The starting design is a nanobody that sits against the strands and an adjoining loop of its target, the UPF0250 protein CBB94_16490 from Gammaproteobacteria.

Target: MRVNDGPKITFPCDYPIKVIGDGVVGLSDLVLNIASEYDDTLTADKLSERQSREGNYRSITIRFRATGEDQLALLFSALKKQDVIRMVL

Starting design: QVQLQESGGGLVQPGGSLRLSCAASGLISSKYLMSWYRQAPGKERELVATTSFIDDSTQYADSVKGRFTISRDNAKNTVSLQMNSLKPEDTAVYYCNLLDLGGDDMDDYWGQGTQVTVSS

Predicted structure:
């Protein structure tokens, strides 16, 4: 369930973002570096990582401080441009 | 358990075309990605193309952009890769992959591969 998935979102809020990428070393660091440009409160402890059953993919869940729809759209665009990122939810 | 069956590989001359197909069967959620990867001898496996059954987005490796097209067939859980303007460096085993995102965990499945050989 997405906490802010509905007709109305009140900013600022904690917004969970899931990033699906290749199961490569450093995926979490890449995601942290990109997302930190859009959330100056972001620290490594706000990211969690899971691997796929066969280990070929990883998901990074970000506890992101969302301040507006434009900010989120820019973050999603920046993440989707990365060759190792397959989906941003 | 999901099973993936690739088809359509073969031998082709440079500049030629091939169309790969991958059919998925088994218990699959409504939220998944299907991808083509390839691996040449002595090289790492690399992404070729991805299509999302969640939002219809596609991704391509830079080396194939403009030459390859991933598409979903009218039959559900089936993807195709149209490969045009083939080059010798496209020679590889091509693998179909399905990543099921419908639960809290991710389940990734792989086909056994189909050989594509581009030879002058």
């Amino acid at each position: 369930m997405r906490v802010n998935d509905g007709p109305k979102i009140t900013f600022p809020c904690d917004y969970p973002i899931k990033v699906i990428g290749d199961g490569v070393v450093g995926l979490s660091d890449l995601v942290l570096n990109i997302a930190s440009e859009y959330d100056d409160t972001l620290t490594a402890d706000k990211l969690s990582e899971r691997q796929s059953r066969e280990g070929n993919y990883r998901s990074i869940t970000i506890r992101f401080r969302a301040t507006g729809e434009d900010q989120l759209a820019l973050l999603f665009s920046a993440l989707k441009k990365q060759d190792v990122i397959r989906m941003v939810l | 358990q999901v099973q993936l069956q690739e088809s359509g590989g073969g031998l082709v001359q440079p500049g030629g075309s091939l169309r790969l197909s991958c059919a998925a069967s088994g218990l699959i959620s409504s939220k998944y990605l299907m991808s083509w990867y390839r691996q040449a001898p002595g090289k790492e496996r690399e992404l070729v193309a991805t299509t999302s059954f969640i939002d219809d987005s596609t991704q391509y490796a830079d080396s194939v952009k403009g030459r390859f097209t991933i598409s979903r067939d009218n039959a559900k859980n089936t993807v195709s890769l149209q490969m045009n303007s083939l080059k010798p460096e496209d020679t590889a085993v091509y693998y179909c992959n399905l990543l099921d995102l419908g639960g809290d965990d991710m389940d990734d499945y792989w086909g056994q591969g189909t050989q594509v050989t581009v030879s002058s």

Residues are numbered sequentially along each chain, not by an antibody scheme. The binder's CDR3 makes most of the contacts: M106 lies across the target's I20 and neighboring strand residues, D108 hydrogen-bonds to the target loop from S52 to N56, and D105 and D107 pair with the target's R50 and R53. The binder's Y37, N97 and L99 gather around the target's Y57, while its L33, L47 and Q59 meet the target's stretch from I85 to M87.

Every structure and binding effect here is a computed prediction, presumably a reasonable guess, and none has been measured. Each mutant is made from the working design, the best so far, and compared with it.

## Positions 52, 97 and 104

What does S52L+N97R+D104S do? It is predicted to be severely damaging, and the binder cannot be placed reliably. The binder's S52 and D104 only graze the target, but N97 both packs against and hydrogen-bonds to the target's Y57. A long, charged arginine may not fit there, though the three changes cannot be separated.

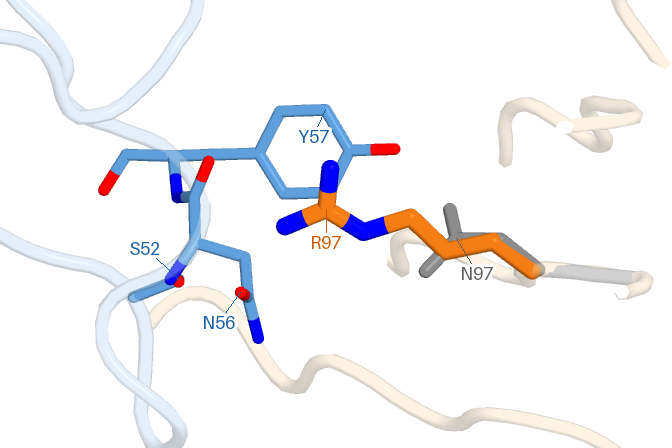
N97R, laid onto the earlier pose, is shown near the target's S52, N56 and Y57, with the old side chain gray, the new one orange and target residues blue. Only one of the repeated predictions is pictured each time, with dashes for its possible hydrogen bonds; the text follows the consensus of the predictions, so the two can differ.

## Positions 32, 52 and 106

How does Y32N+S52N+M106F fare? It comes out ahead in the prediction and becomes the working design. F106 keeps methionine's contacts with the target's I20, Q51, S52, R58 and S59, along with the backbone hydrogen bond to R53, and also reaches R50 and Y57. The binder's N52 now rests on the target's M87, while position 32 has no lasting contact before or after. A flat ring plausibly covers the strands better, offsetting the loss of D105's salt bridge, but the credit belongs to the set.

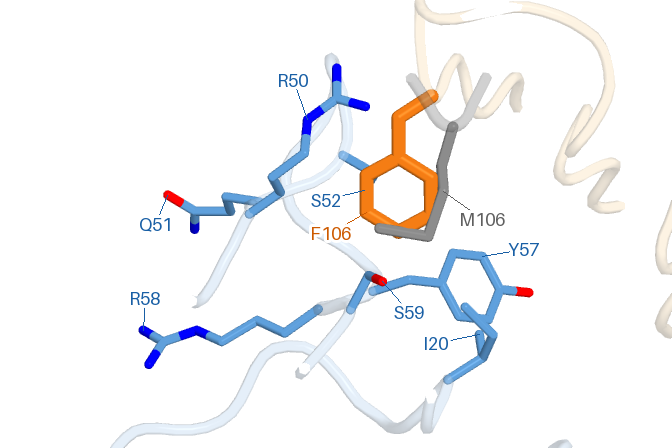
M106F is shown with the target's I20, R50, S52, Y57 and S59.

## Position 106

Can histidine stand in for phenylalanine, as F106H? This mutant is a predicted loss. H106 keeps the backbone bond and gains a hydrogen bond to the target's S59, but of the former packing only that against the target's S52 survives. Even the return of D105's salt bridge with the target's R50 does not compensate, suggesting that broad nonpolar coverage matters more here.

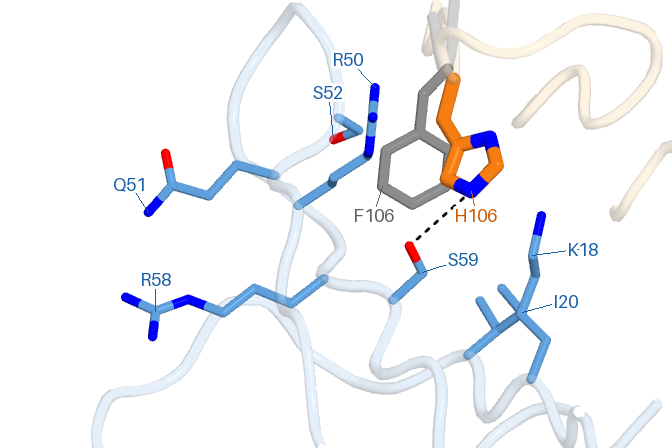
F106H is shown with the target's I20, S52 and S59.

## Position 35

What follows from S35A? It is predicted to boost binding and is carried forward. Serine and alanine both just brush the target's Y57, so direct contact does not explain the result. Elsewhere, the binder's Q59 gains packing on the target's R86, and D108 adds a backbone hydrogen bond to the target's R53. Removing the hydroxyl may let the interface settle differently.

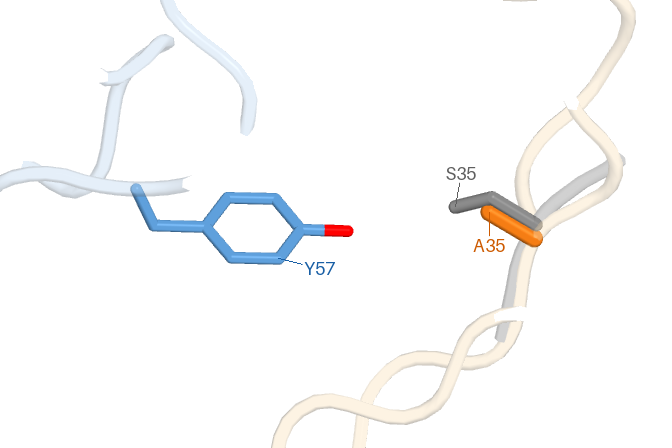
S35A is shown beside the target's Y57.

## Position 59

What happens with Q59I? The mutant falls far behind in the prediction. Isoleucine still lies against the target's R86, but has no amide to hydrogen-bond with the backbone of the target's I85. Farther off, the binder's Y37 loses its bond to the target's N56, and L101 leaves the target's M87. The glutamine's bond probably helps hold the binder in register.

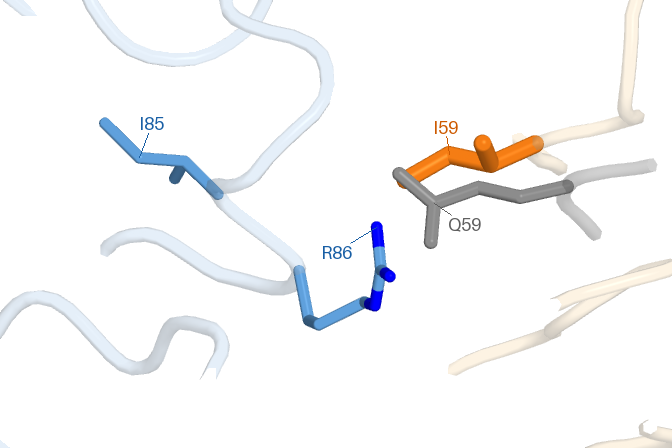
Q59I is shown with the target's I85 and R86.

## Positions 101 and 106

Where does L101V+F106N land? It is inferior by the score. V101 touches the target's I20 and M87, just as leucine does. N106 hydrogen-bonds to the target's K18 and S59 but gives up most of the ring's packing. The resemblance to F106H makes position 106 the likelier cause, and two added salt bridges elsewhere do not make up the difference.

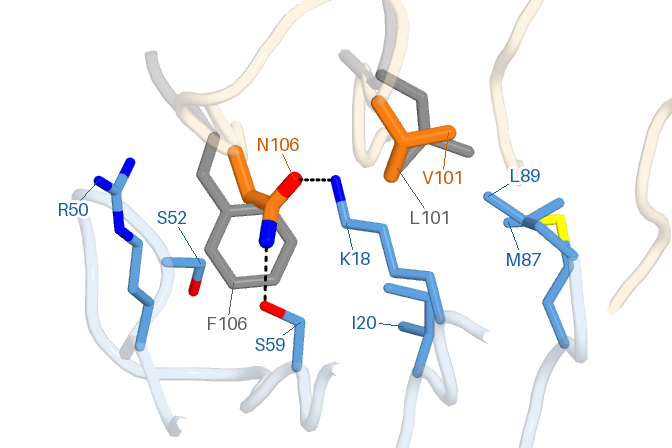
L101V+F106N is shown with the target's K18, I20, S59 and M87.

## Positions 59, 106 and 109

How does Q59W+F106Q+Y109D compare? It is a large predicted loss, with no dependable binding arrangement. The changes remove the amide that bonds to the target's I85, the ring that covers its strands, and a tyrosine that leans on its R53. Replacing either Q59 or F106 alone is already costly, so the damage may have several sources.

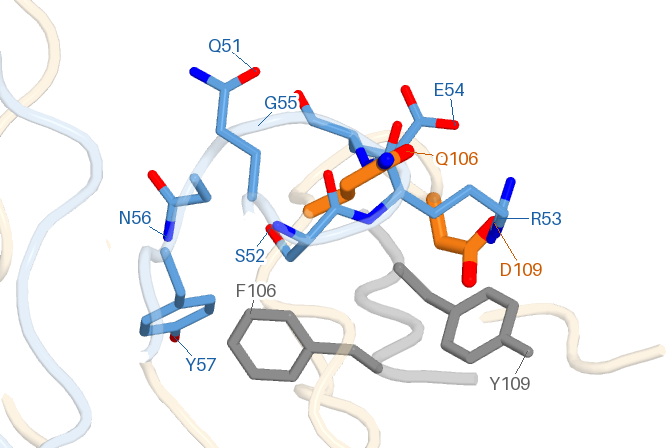
F106Q and Y109D, laid onto the earlier pose, are shown near the target's Q51 to Y57.

## Positions 33, 55 and 107

What is the effect of L33H+D55Y+D107N? It is predicted to diminish binding sharply, and the binder's position becomes uncertain. In the working design, L33 nestles among the target's Y57, R86 and M87, D107 pairs with the target's R53, and D55 has no regular partner. A polar histidine may suit the leucine's greasy niche poorly, but it is not tested alone.

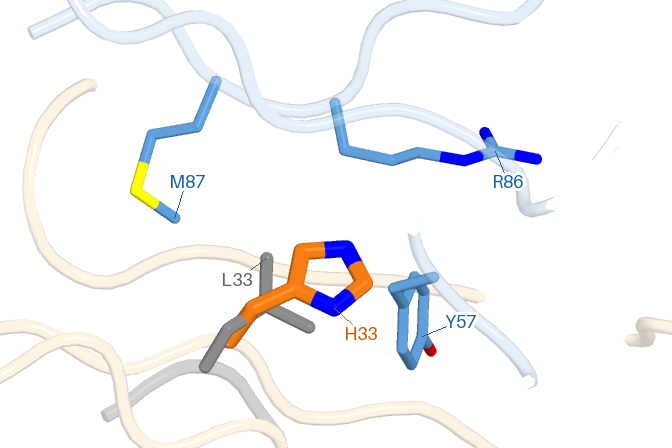
L33H is shown with the target's Y57, R86 and M87.

## Positions 100 and 104

What comes of D100S+D104G? The pair is predicted to be advantageous and joins the working design. Position 100 stays clear of the target, and position 104 bonds to the target's R50 through its backbone, which glycine can do too. D107 trades its salt bridge with the target's R53 for packing, and L101 leaves the target's I20. These contacts offer no clear reason for the gain, though shedding two negative charges from an acidic CDR3 may ease repulsion within it.

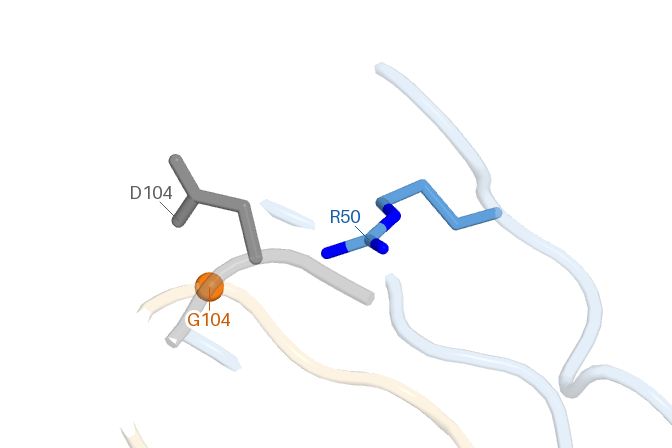
D104G is shown beside the target's R50.

## Position 54

Does a larger side chain matter in I54W? The change is predicted to be tolerated, with no real gain, and is not kept. Isoleucine touches the target's M87 and L89, whereas tryptophan touches only L89, and the binder's D55 picks up a salt bridge with the target's K80. There seems to be room for bulk here, but no reward for it.

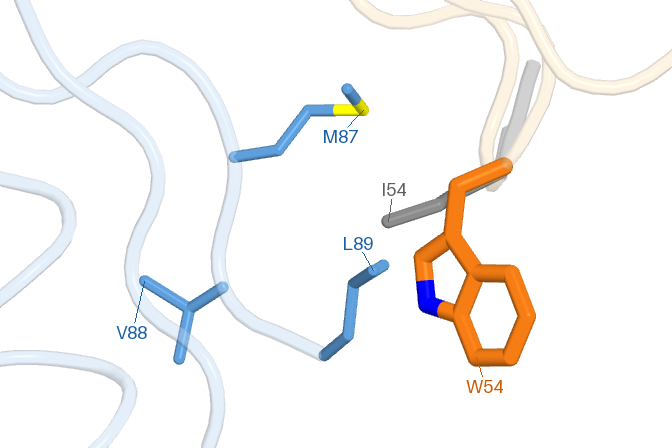
I54W is shown with the target's M87, V88 and L89.

## Positions 105 and 107

How does D105S+D107Y turn out? It comes out behind in the prediction. Position 105 still only skims the target's R50, and Y107 rests on the target's R53 as the aspartate does, so the contacts leave the loss unexplained. Removing two negative charges near these arginines may weaken a longer-range attraction.

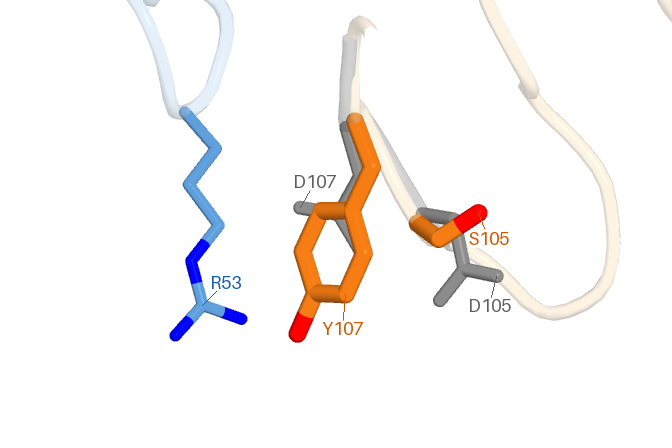
D105S+D107Y is shown with the target's R53.

## Positions 54, 104 and 108

What does I54K+G104D+D108L bring? The prediction is for heavy damage, with no trustworthy placement on the target. G104D restores a residue that earlier working designs carry, and I54K puts a charge beside the target's nonpolar M87 and L89. The stronger suspect is D108L: aspartate hydrogen-bonds to the target's S52 and the backbone of its R53, E54 and N56, and a leucine side chain can form no such bonds.

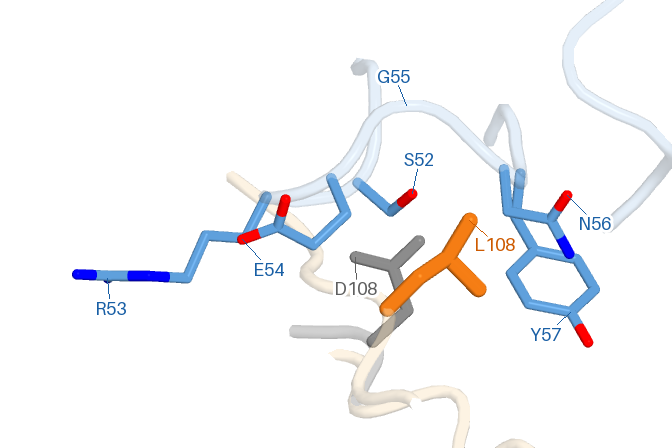
D108L, laid onto the earlier pose, is shown with the target's S52, R53, E54 and N56.

## Position 53

What does F53R make of the contact with the target's M87? The mutant is about level by the score, and the working design stands. Arginine loses that contact and finds no lasting replacement. Meanwhile the binder's L101 returns to the target's I20, and D55 and D107 form salt bridges with the target's K80 and R53. The phenylalanine's contact appears dispensable, or else these additions balance its loss.

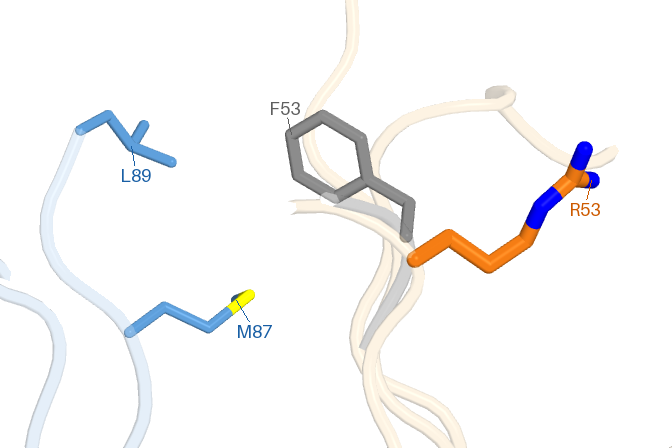
F53R is shown with the target's M87 and L89.

## Positions 33 and 106

How do two nonpolar swaps, L33M+F106W, perform? They are far inferior by the score, and no convincing complex emerges. Both replace residues that pack against several target side chains, including Y57. Tryptophan may be too large for the site that takes methionine or phenylalanine, or methionine may fill the niche at position 33 poorly. This mutant cannot distinguish the two.

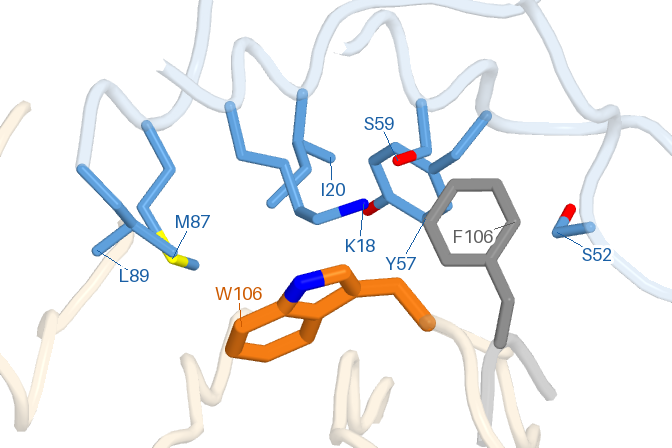
F106W is shown with the target's I20, S52, Y57 and S59.

## Position 108

What does D108F do on its own? It produces a large predicted loss and leaves the binder without a well-defined position. Aspartate's small carboxylate suits the hydroxyl and backbone groups of the target loop from S52 to N56, whereas phenylalanine is bulky and cannot replace those hydrogen bonds. This single change marks D108 as a likely anchor and supports the suspicion about D108L.

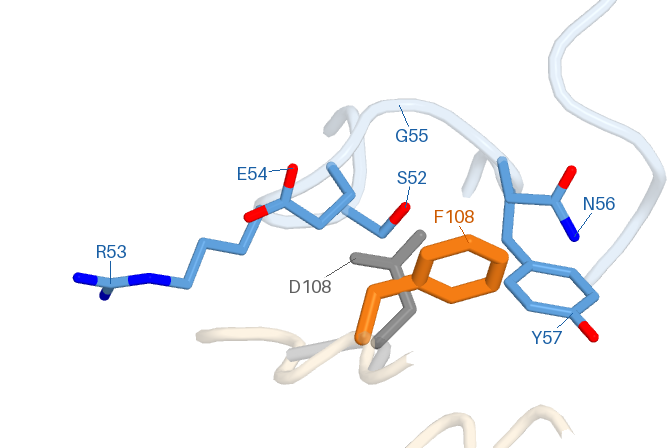
D108F, laid onto the earlier pose, is shown with the target's S52, R53, E54 and N56.

## Positions 54, 99 and 105

How does I54R+L99I+D105Q measure up? It comes out well behind in the prediction. R54 keeps the target's L89 but loses M87, I99 adds the target's I20 to its contact with Y57, and Q105 merely grazes the target's R50 and R53. Elsewhere, the binder's L33, Y37 and F53 lose contacts with the target's Y57, N56 and M87, respectively. That scattered loosening may outweigh the salt bridges gained by D55 and D107, but no single change can be blamed.

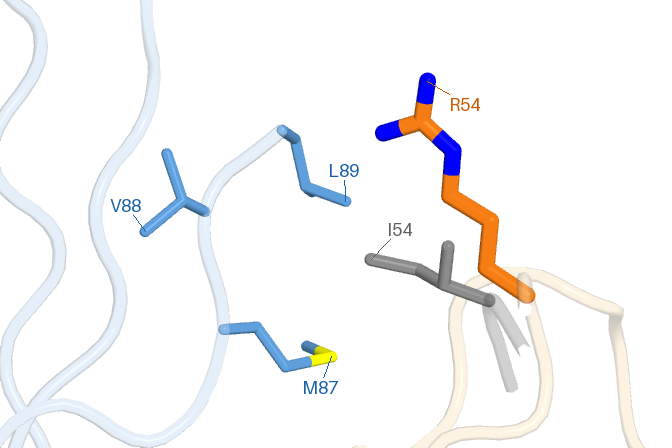
I54R is shown with the target's M87, V88 and L89.

## What the target favors

The best design overall carries Y32N+S35A+S52N+D100S+D104G+M106F. It comes out far ahead of the start in the prediction, with a confidently modelled interface.

Final design: QVQLQESGGGLVQPGGSLRLSCAASGLISSKNLMAWYRQAPGKERELVATTNFIDDSTQYADSVKGRFTISRDNAKNTVSLQMNSLKPEDTAVYYCNLLSLGGGDFDDYWGQGTQVTVSS

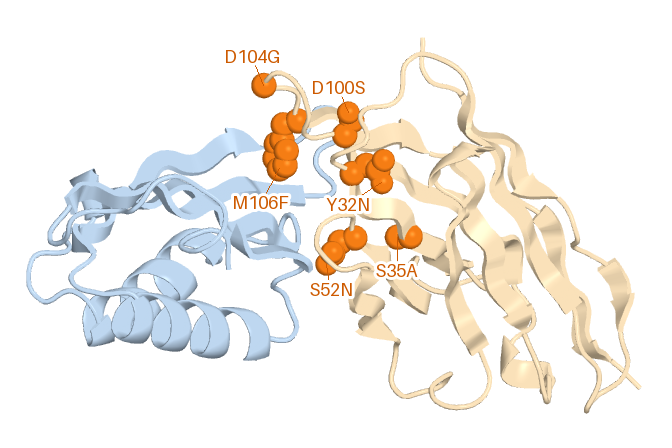
The final complex is shown with the target pale blue, the binder pale orange and the side chains that differ from the start as orange spheres.

The predictions favor a binder with three main holds: phenylalanine at 106 spread over the target's I20 and neighboring strands, aspartate at 108 bonded into the loop from S52 to N56, and glutamine at 59 bonded to the backbone of I85. Around these, the binder's Y37 and N97 offer hydrogen bonds to the target's Y57, and L33, L99 and L101 supply nonpolar packing on Y57 or M87, although none of these five is changed alone.

Alanine is favored over serine at binder position 35, as is the combination of serine at 100 and glycine at 104. The aspartates at 105 and 107 fare better kept than replaced together. Positions 53 and 54 allow some latitude, accepting arginine and tryptophan, respectively.

The predictions argue against small polar side chains at 106 and against nonpolar replacements at 59 or 108. Extra salt bridges are a poor guide, since they also appear in mutants that lose packing and are predicted to bind less well.